The binder covers a mostly helical surface of an anti-sigma factor antagonist from Desulfatirhabdium butyrativorans. On this surface, a patch of leucine, valine and methionine side chains adjoins a cluster of serines, with lysines and arginines around the rim. The starting design is a 71-residue minibinder that lays two helices across it.

Target sequence: MRIDTRKSDDLLIITPLDNRIDASIAPDFKGHMLNWIHEGNSRILLDLYHVEFIDSSGLSVLVSTLKALAGRGELMLCSICETVMNLFRLTRMDRIFKIYPSVEEALKVIKENHQKE

Starting binder sequence: SEEEEEEEEEEERLEILVDLLISLGKRKQKIERNMATSRKDDKDKKKVKLLKKLIDELQEIIDEFAEDEDQ

Computed backbone of the complex, before any changes:
């Protein structure tokens, strides 16, 4: 799968470029996420701007990522389209992930928290 | 290795749980749409309430899975 990354302070911003996160690419996606966590990235913003579809394999990767960061970091999501957001609502996943409307909104909140530190 | 096999089994169970959660959610949504477009039926209300409870319980299992590395 194709992925852009950039870093802002201690935040790793990950932007998948594929339109679908499904069983065909989920193992590759999981491998990348776990590698970034093992490299010491504990604050991750996943920008789903290009993603138009996620299935149970894709959702399972997100839950596994949340588990890998439990107690030592955080996973934040943004730019979720309505089709994928409906899946999140349907499954209650919208209640366990920190979701922002856009990268800009996420960065605004993150920078405000950093300044208050 | 045994650790790799345990992780693969755990991930398979997680994917099964998430897939079941999606199925139950879609079923609940379909019944809710039918209730909005047809006459009300108490059985449909009870089915929706049951599905909501099952979805909540499954999500709690997934939450426990996602929470814990060190108990």
């Amino acid at each position: 799968m194709r992925i852009d990354t950039r870093k802002s302070d201690d935040l790793l911003i990950i932007t998948p470029l594929d339109n679908r996160i499904d069983a065909s690419i989920a193992p590759d996606f999981k491998g990348h996420m776990l590698n970034w966590i093992h490299e010491g990235n504990s604050r991750i913003l996943l920008d789903l701007y290009h993603v138009e579809f996620i299935d149970s394999s894709g959702l399972s990767v997100l839950v596994s990522t949340l588990k890998a960061l439990a107690g030592r970091g955080e996973l934040m999501l943004c730019s979720i389209c309505e089709t994928v957001m409906n899946l999140f609502r349907l499954t209650r996943m919208d209640r366990i992930f920190k979701i922002y409307p856009s990268v800009e909104e996420a960065l605004k909140v993150i920078k405000e928290n950093h300044q208050k530190e | 290795s045994e650790e790799e096999e345990e992780e693969e089994e755990e991930e398979e169970r997680l994917e099964i749980l998430v897939d079941l959660l999606i199925s139950l959610g879609k079923r609940k949504q379909k019944i809710e749409r039918n209730m909005a477009t047809s006459r009300k039926d108490d059985k449909d209300k009870k089915k929706v309430k049951l599905l909501k409870k099952l979805i909540d319980e499954l999500q709690e299992i997934i939450d426990e899975f996602a929470e814990d590395e060190d108990q």

All structures and outcomes here are computed by a structural model and have not been verified by measurement. Each candidate is made from, and compared with, the best design so far, called the reference. Residues belong to the binder unless marked as the target's.

At the outset, the first helix rests Leu14, Val18, Leu21 and Ile22 on the target, while Glu10 and Glu11 form salt bridges with target Lys67 and Lys30, respectively. In the second helix, Asp56 pairs with target Arg92, Ile62 meets target Met93, and Phe65 lies against target Val63 and Lys67.

Variant p.Ile22Val has lower predicted target affinity than the reference. Ile22 fits against target Ser56, Leu87 and Thr91, whereas the valine variant cannot be placed reliably on the target. Valine keeps the branched shape but is one carbon shorter, which suggests that this site needs the full reach of isoleucine. The starting design remains the reference.

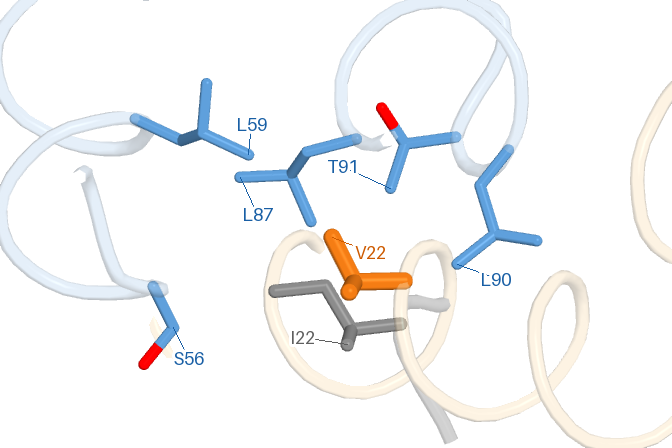
The p.Ile22Val variant laid onto the earlier pose near target Ser56, Leu87 and Thr91, with the old side chain gray, the new one orange and target residues blue. Only one of the repeated predictions is pictured each time, with dashes for its possible hydrogen bonds; the text counts only contacts that most of the models share.

The p.Glu15His/p.Leu21Ala/p.Lys52Ser variant's predicted affinity rises above the reference. Glu15 hydrogen-bonds to target Ser57, while His15 bonds to both target Ser56 and Ser57. Ala21 still meets target Thr91 despite its smaller size. Ser52 removes a positive charge from beside target Arg92, although Lys28 now approaches that arginine and Phe65 loses target Val63. Better hydrogen bonding and relief of repulsion are both plausible contributions, but cannot be separated. All three edits enter the reference.

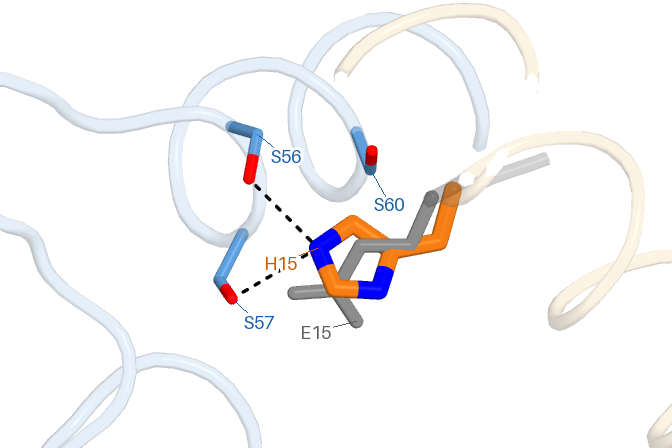
The p.Glu15His edit beside target Ser56, Ser57 and Ser60.

As a result of p.Glu10His/p.Lys26Met, modelled affinity decreases. The salt bridge from Glu10 to target Lys67 becomes a hydrogen bond from histidine, and Met26 only grazes target Leu90, as the lysine does. Ile62 also loses target Val63, and Ala66 loses target Leu66. The missing charge pair or the looser second helix may be responsible. Neither edit is kept.

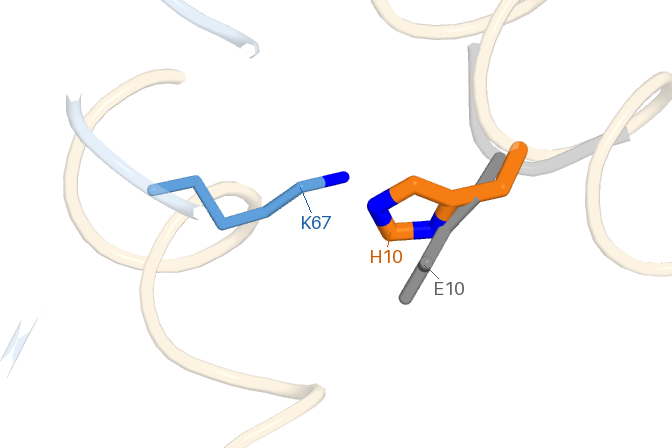
The p.Glu10His edit beside target Lys67.

For p.Val18Phe/p.Lys28His, predicted affinity is far lower than that of the reference, and the model finds no dependable binding arrangement. Val18 sits against target Ser56, Leu59 and Met93, where a phenyl ring may well be too bulky. Replacing Lys28 should, if anything, ease repulsion from target Arg92, so crowding is the likelier explanation, though it is not tested alone. Both edits are dropped.

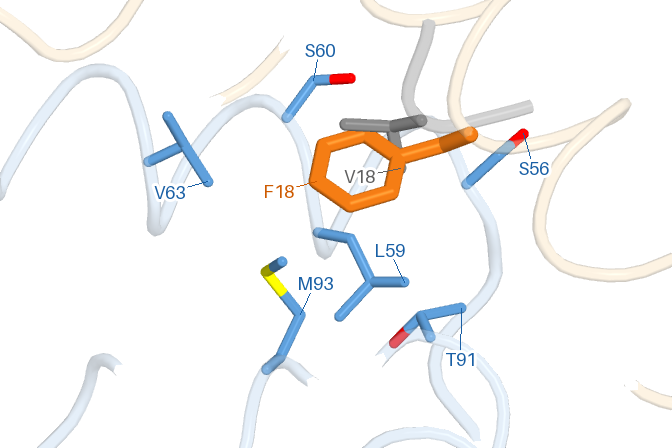
The p.Val18Phe edit among target Ser56, Leu59, Ser60 and Met93.

The p.Val18Leu/p.Lys26Gly variant's affinity is expected to sink below the reference. Leu18 keeps target Leu59 and Met93 but exchanges target Ser56 for Ser60, and Ile62 loses target Val63. Gly26 gives up a marginal contact with target Leu90. The longer leucine may shift the fit, while glycine may weaken the first helix. The reference is unchanged.

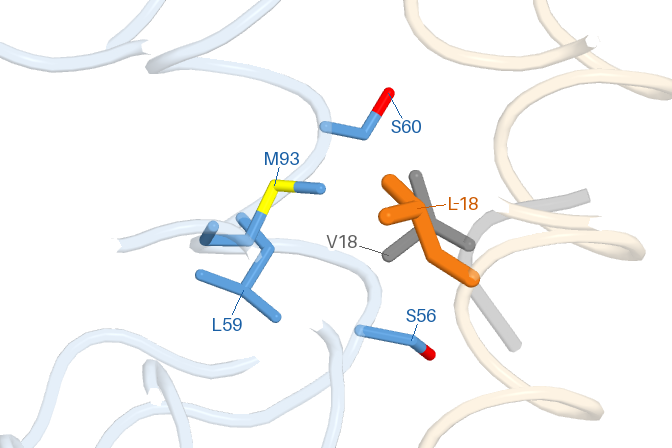
The p.Val18Leu edit among target Ser56, Leu59, Ser60 and Met93.

With p.Glu67Lys, predicted affinity increases greatly. Both the old and new side chains merely brush target Ala70, so direct contact does not explain the gain. Elsewhere, Ser52 acquires a hydrogen bond to target Arg92 and Gln59 reaches target Met93 and Arg95, while Val18 loses target Met93. One possibility is that a positive charge stabilizes the acidic end of the second helix and helps it settle on the target. This candidate becomes the reference.

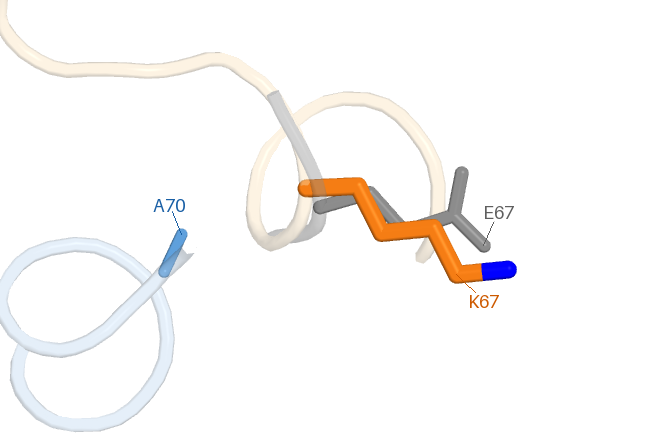
The p.Glu67Lys edit beside target Ala70.

Variant p.Gly25Met has much lower predicted affinity than the reference. Gly25 lies just within reach of target Leu90, and with methionine there the binder has no well-defined position. Glycine probably allows a close approach that a long side chain obstructs, so a residue can matter even when it makes little contact. Gly25 is retained.

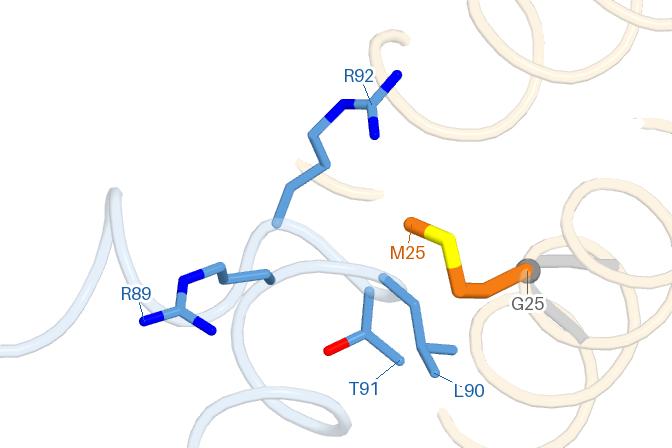
The p.Gly25Met variant laid onto the earlier pose near target Arg89, Leu90, Thr91 and Arg92.

The p.Glu69Met variant's affinity probably stays level with the reference. In the loop after the second helix, Glu69 has only a glancing contact with target Lys67, whereas methionine settles against target Ala70. This small nonpolar contact at the edge of the site appears to add little, and the edit is not carried forward.

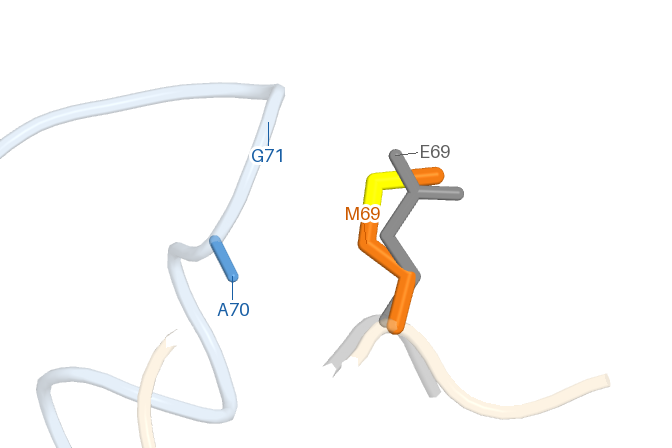
The p.Glu69Met edit beside target Ala70 and Gly71.

After p.Lys26Ile, modelled affinity holds. Isoleucine, like lysine, scarcely reaches target Leu90. A hydrophobic side chain presumably gains nothing here because it has almost no target surface to cover, and the lysine's charge seems dispensable too. The reference keeps Lys26.

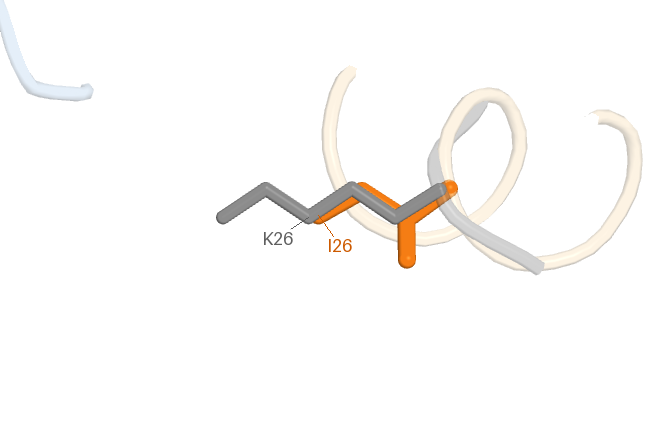
The p.Lys26Ile edit, with no target residue near enough to be drawn.

For p.Ala21Met/p.Ala66Pro, predicted affinity is far lower than that of the reference. Met21 still meets target Thr91, but Pro66 touches target Lys67 where alanine touches target Leu66. Along the second helix, Ser52 loses its hydrogen bond to target Arg92, Ile55 leaves target Thr91, and Asp56 loses its salt bridge to target Arg95. New contacts from Glu11 to target Lys30 and Gln29 to target Leu90 do not compensate. Proline lacks the amide hydrogen used in helical bonding and may distort this helix, although Met21 could also displace it. Both edits are discarded.

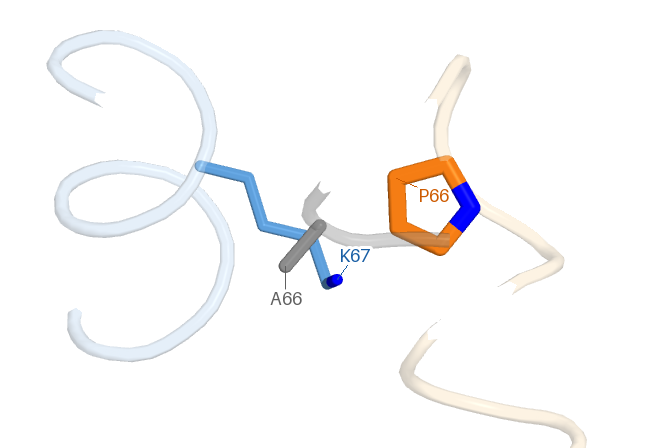
The p.Ala66Pro edit beside target Lys67, with the old binder laid onto the new pose.

The p.Gln59Val variant's affinity is expected to stay level with the reference. Gln59 spans target Arg92, Met93, Arg95 and Ile96; valine keeps only Arg92 and Ile96 of these, while Glu69 gains target Gly71. A compact nonpolar side chain may offset its shorter reach by being easier to bury. The reference keeps glutamine.

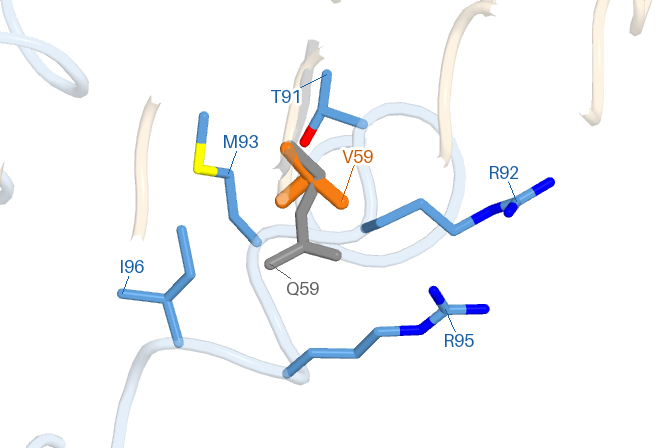
The p.Gln59Val edit among target Arg92, Met93, Arg95 and Ile96.

As a result of p.Ser52Trp, predicted affinity decreases. Tryptophan lies against target Arg92 in place of the serine's hydrogen bond. Lys28 moves away from that arginine, but Gln59 loses target Met93. Although aromatic rings often pair well with arginine, the bulk here seems to disturb the seating of the helix. Serine stays.

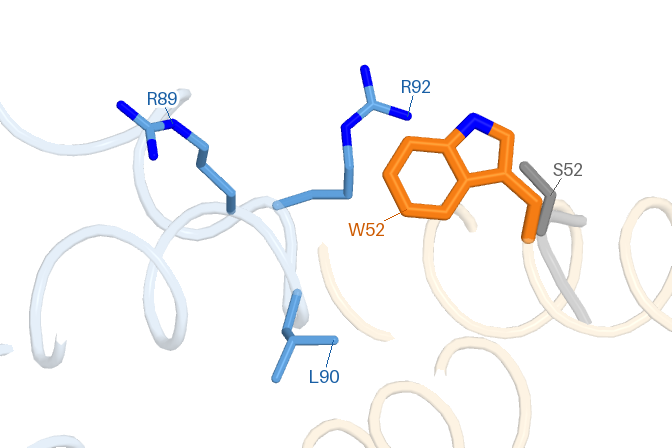
The p.Ser52Trp edit near target Arg89, Leu90 and Arg92.

Variant p.Glu10Ala/p.Leu14Phe has far lower predicted affinity than the reference and no trustworthy bound structure. In the current reference Glu10 only skims target Lys67, whereas Leu14 sits firmly against target Ser60 and Val63. An oversized ring at position 14 is therefore the more likely cause, though the lost negative charge may contribute. Neither edit is adopted.

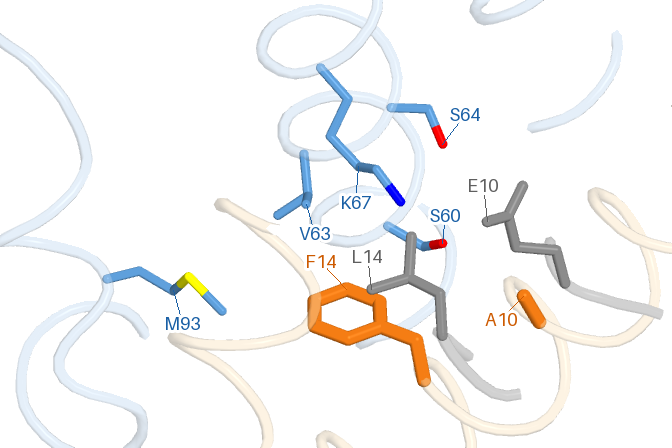
The p.Glu10Ala/p.Leu14Phe edits near target Ser60, Val63, Ser64 and Lys67.

The p.Lys67Tyr variant's modelled affinity falls below the reference. Whereas the lysine hardly reaches target Ala70, tyrosine contacts target Leu66 and hydrogen-bonds to the backbone of target Ile96. However, Gln59 loses target Met93. More direct contact is thus no guarantee of improvement, and the result fits the idea that lysine helps indirectly through its charge. Lys67 remains in the binder.

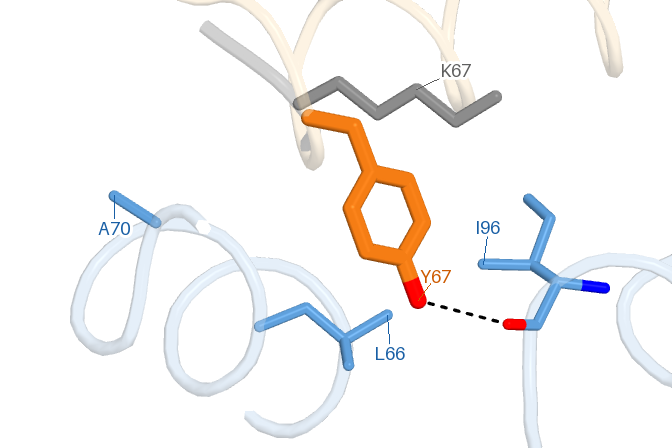
The p.Lys67Tyr edit near target Leu66, Ala70 and Ile96.

With p.Leu14Asn/p.Ile55Thr/p.Phe65Glu, predicted affinity decreases sharply, and the binder's placement becomes uncertain. In the reference, Leu14 covers target Ser60 and Val63, Ile55 meets target Thr91 and Arg92, and Phe65 rests on target Val63 and Lys67, also bonding to that lysine through its backbone. Making these positions polar probably removes much of the hydrophobic burial, although the share of each edit is unknown. None is kept.

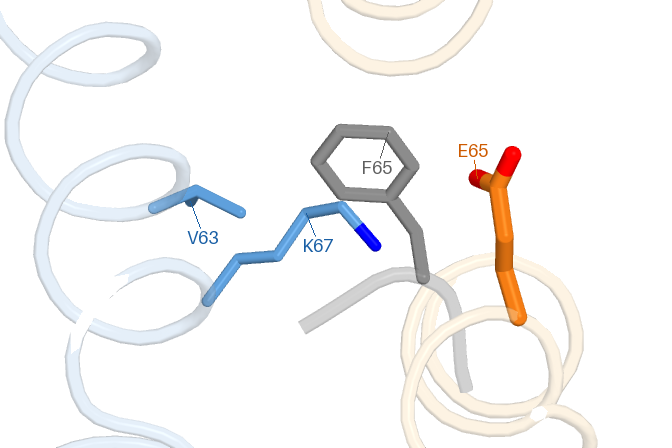
The p.Phe65Glu edit near target Val63 and Lys67, with the variant laid onto the earlier pose.

For p.Ser52Tyr/p.Asp63Tyr, expected affinity is lower than that of the reference. Tyr52 forfeits the hydrogen bond to target Arg92 and finds no lasting replacement, while Tyr63 touches target Ile96 just as aspartate does. Lys28 again withdraws from target Arg92, and Gln59 loses target Met93 and Arg95. The resemblance to the tryptophan candidate suggests that position 52 is poorly suited to large rings, though Tyr63 may contribute. The reference stands.

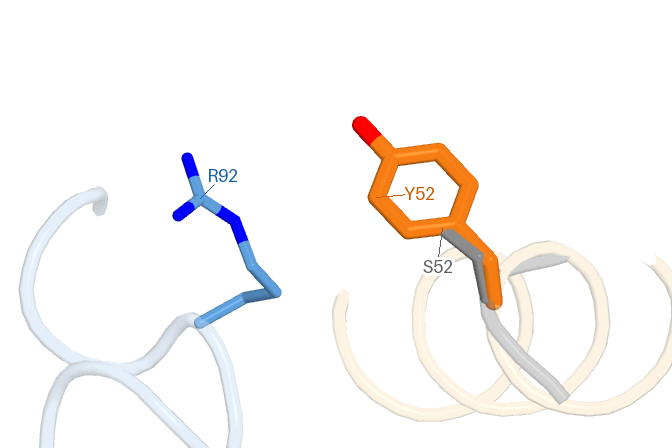
The p.Ser52Tyr edit near target Arg92.

The p.Asp19Thr/p.Glu69Pro variant's predicted affinity rises above the reference. Thr19 preserves the aspartate's hydrogen bond to target Ser56, with less surrounding contact and no charge. Pro69 rests on target Ala70, replacing the glutamate's faint contact with target Lys67. Since methionine reaches the same alanine without benefit, that contact alone is an unlikely explanation. Proline may stiffen the loop, or a neutral hydroxyl may be easier to bury at position 19. Both edits are carried forward.

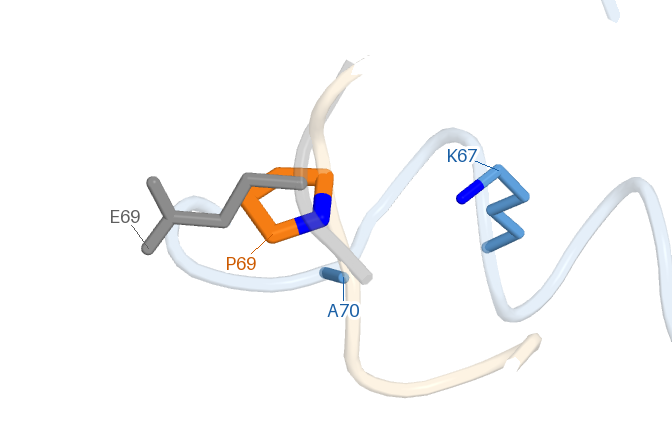
The p.Glu69Pro edit beside target Lys67 and Ala70.

This candidate is the best design overall. It carries p.Glu15His/p.Asp19Thr/p.Leu21Ala/p.Lys52Ser/p.Glu67Lys/p.Glu69Pro, has a confidently modelled interface, and is predicted to bind far better than the starting design.

Final binder sequence: SEEEEEEEEEEERLHILVTLAISLGKRKQKIERNMATSRKDDKDKKKVKLLSKLIDELQEIIDEFAKDPDQ

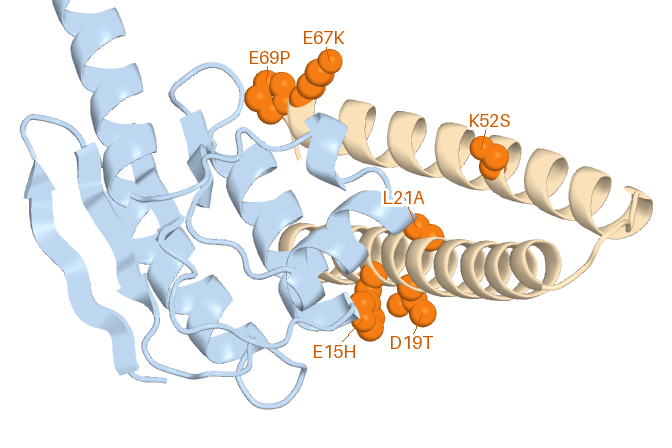
The whole final complex, with the target pale blue, the binder pale orange and side chains that differ from the start as orange spheres.

Against this target, the predictions favor a closely fitted hydrophobic center. On the first helix, Leu14, Val18 and Ile22 cover target Val63, Leu59 and Leu87, respectively, with small residues at Ala21 and Gly25 beside target Thr91 and Leu90. On the second, Ile55, Ile62 and Phe65 extend the nonpolar contact across target Thr91, Met93, Ile96 and Val63, and Ala66 meets target Leu66.

Around this center, the favored design offers hydrogen bonds from His15 and Thr19 to target Ser56, and from a small Ser52 to target Arg92. Acidic side chains answer the basic rim, with Glu11 facing target Lys30 and Asp56 facing target Arg92 and Arg95. Lysine is preferred to glutamate or tyrosine at binder position 67 despite its minimal contact, proline is accommodated in the loop at 69, and positions 26 and 59 allow some variation.

The predictions argue against shortening Ile22, filling the space at Gly25, or placing a large ring at 52. On the less direct evidence of combined edits, they also discourage larger side chains at 14 and 18, polar replacements in the hydrophobic center, and proline or glycine newly introduced within a helix.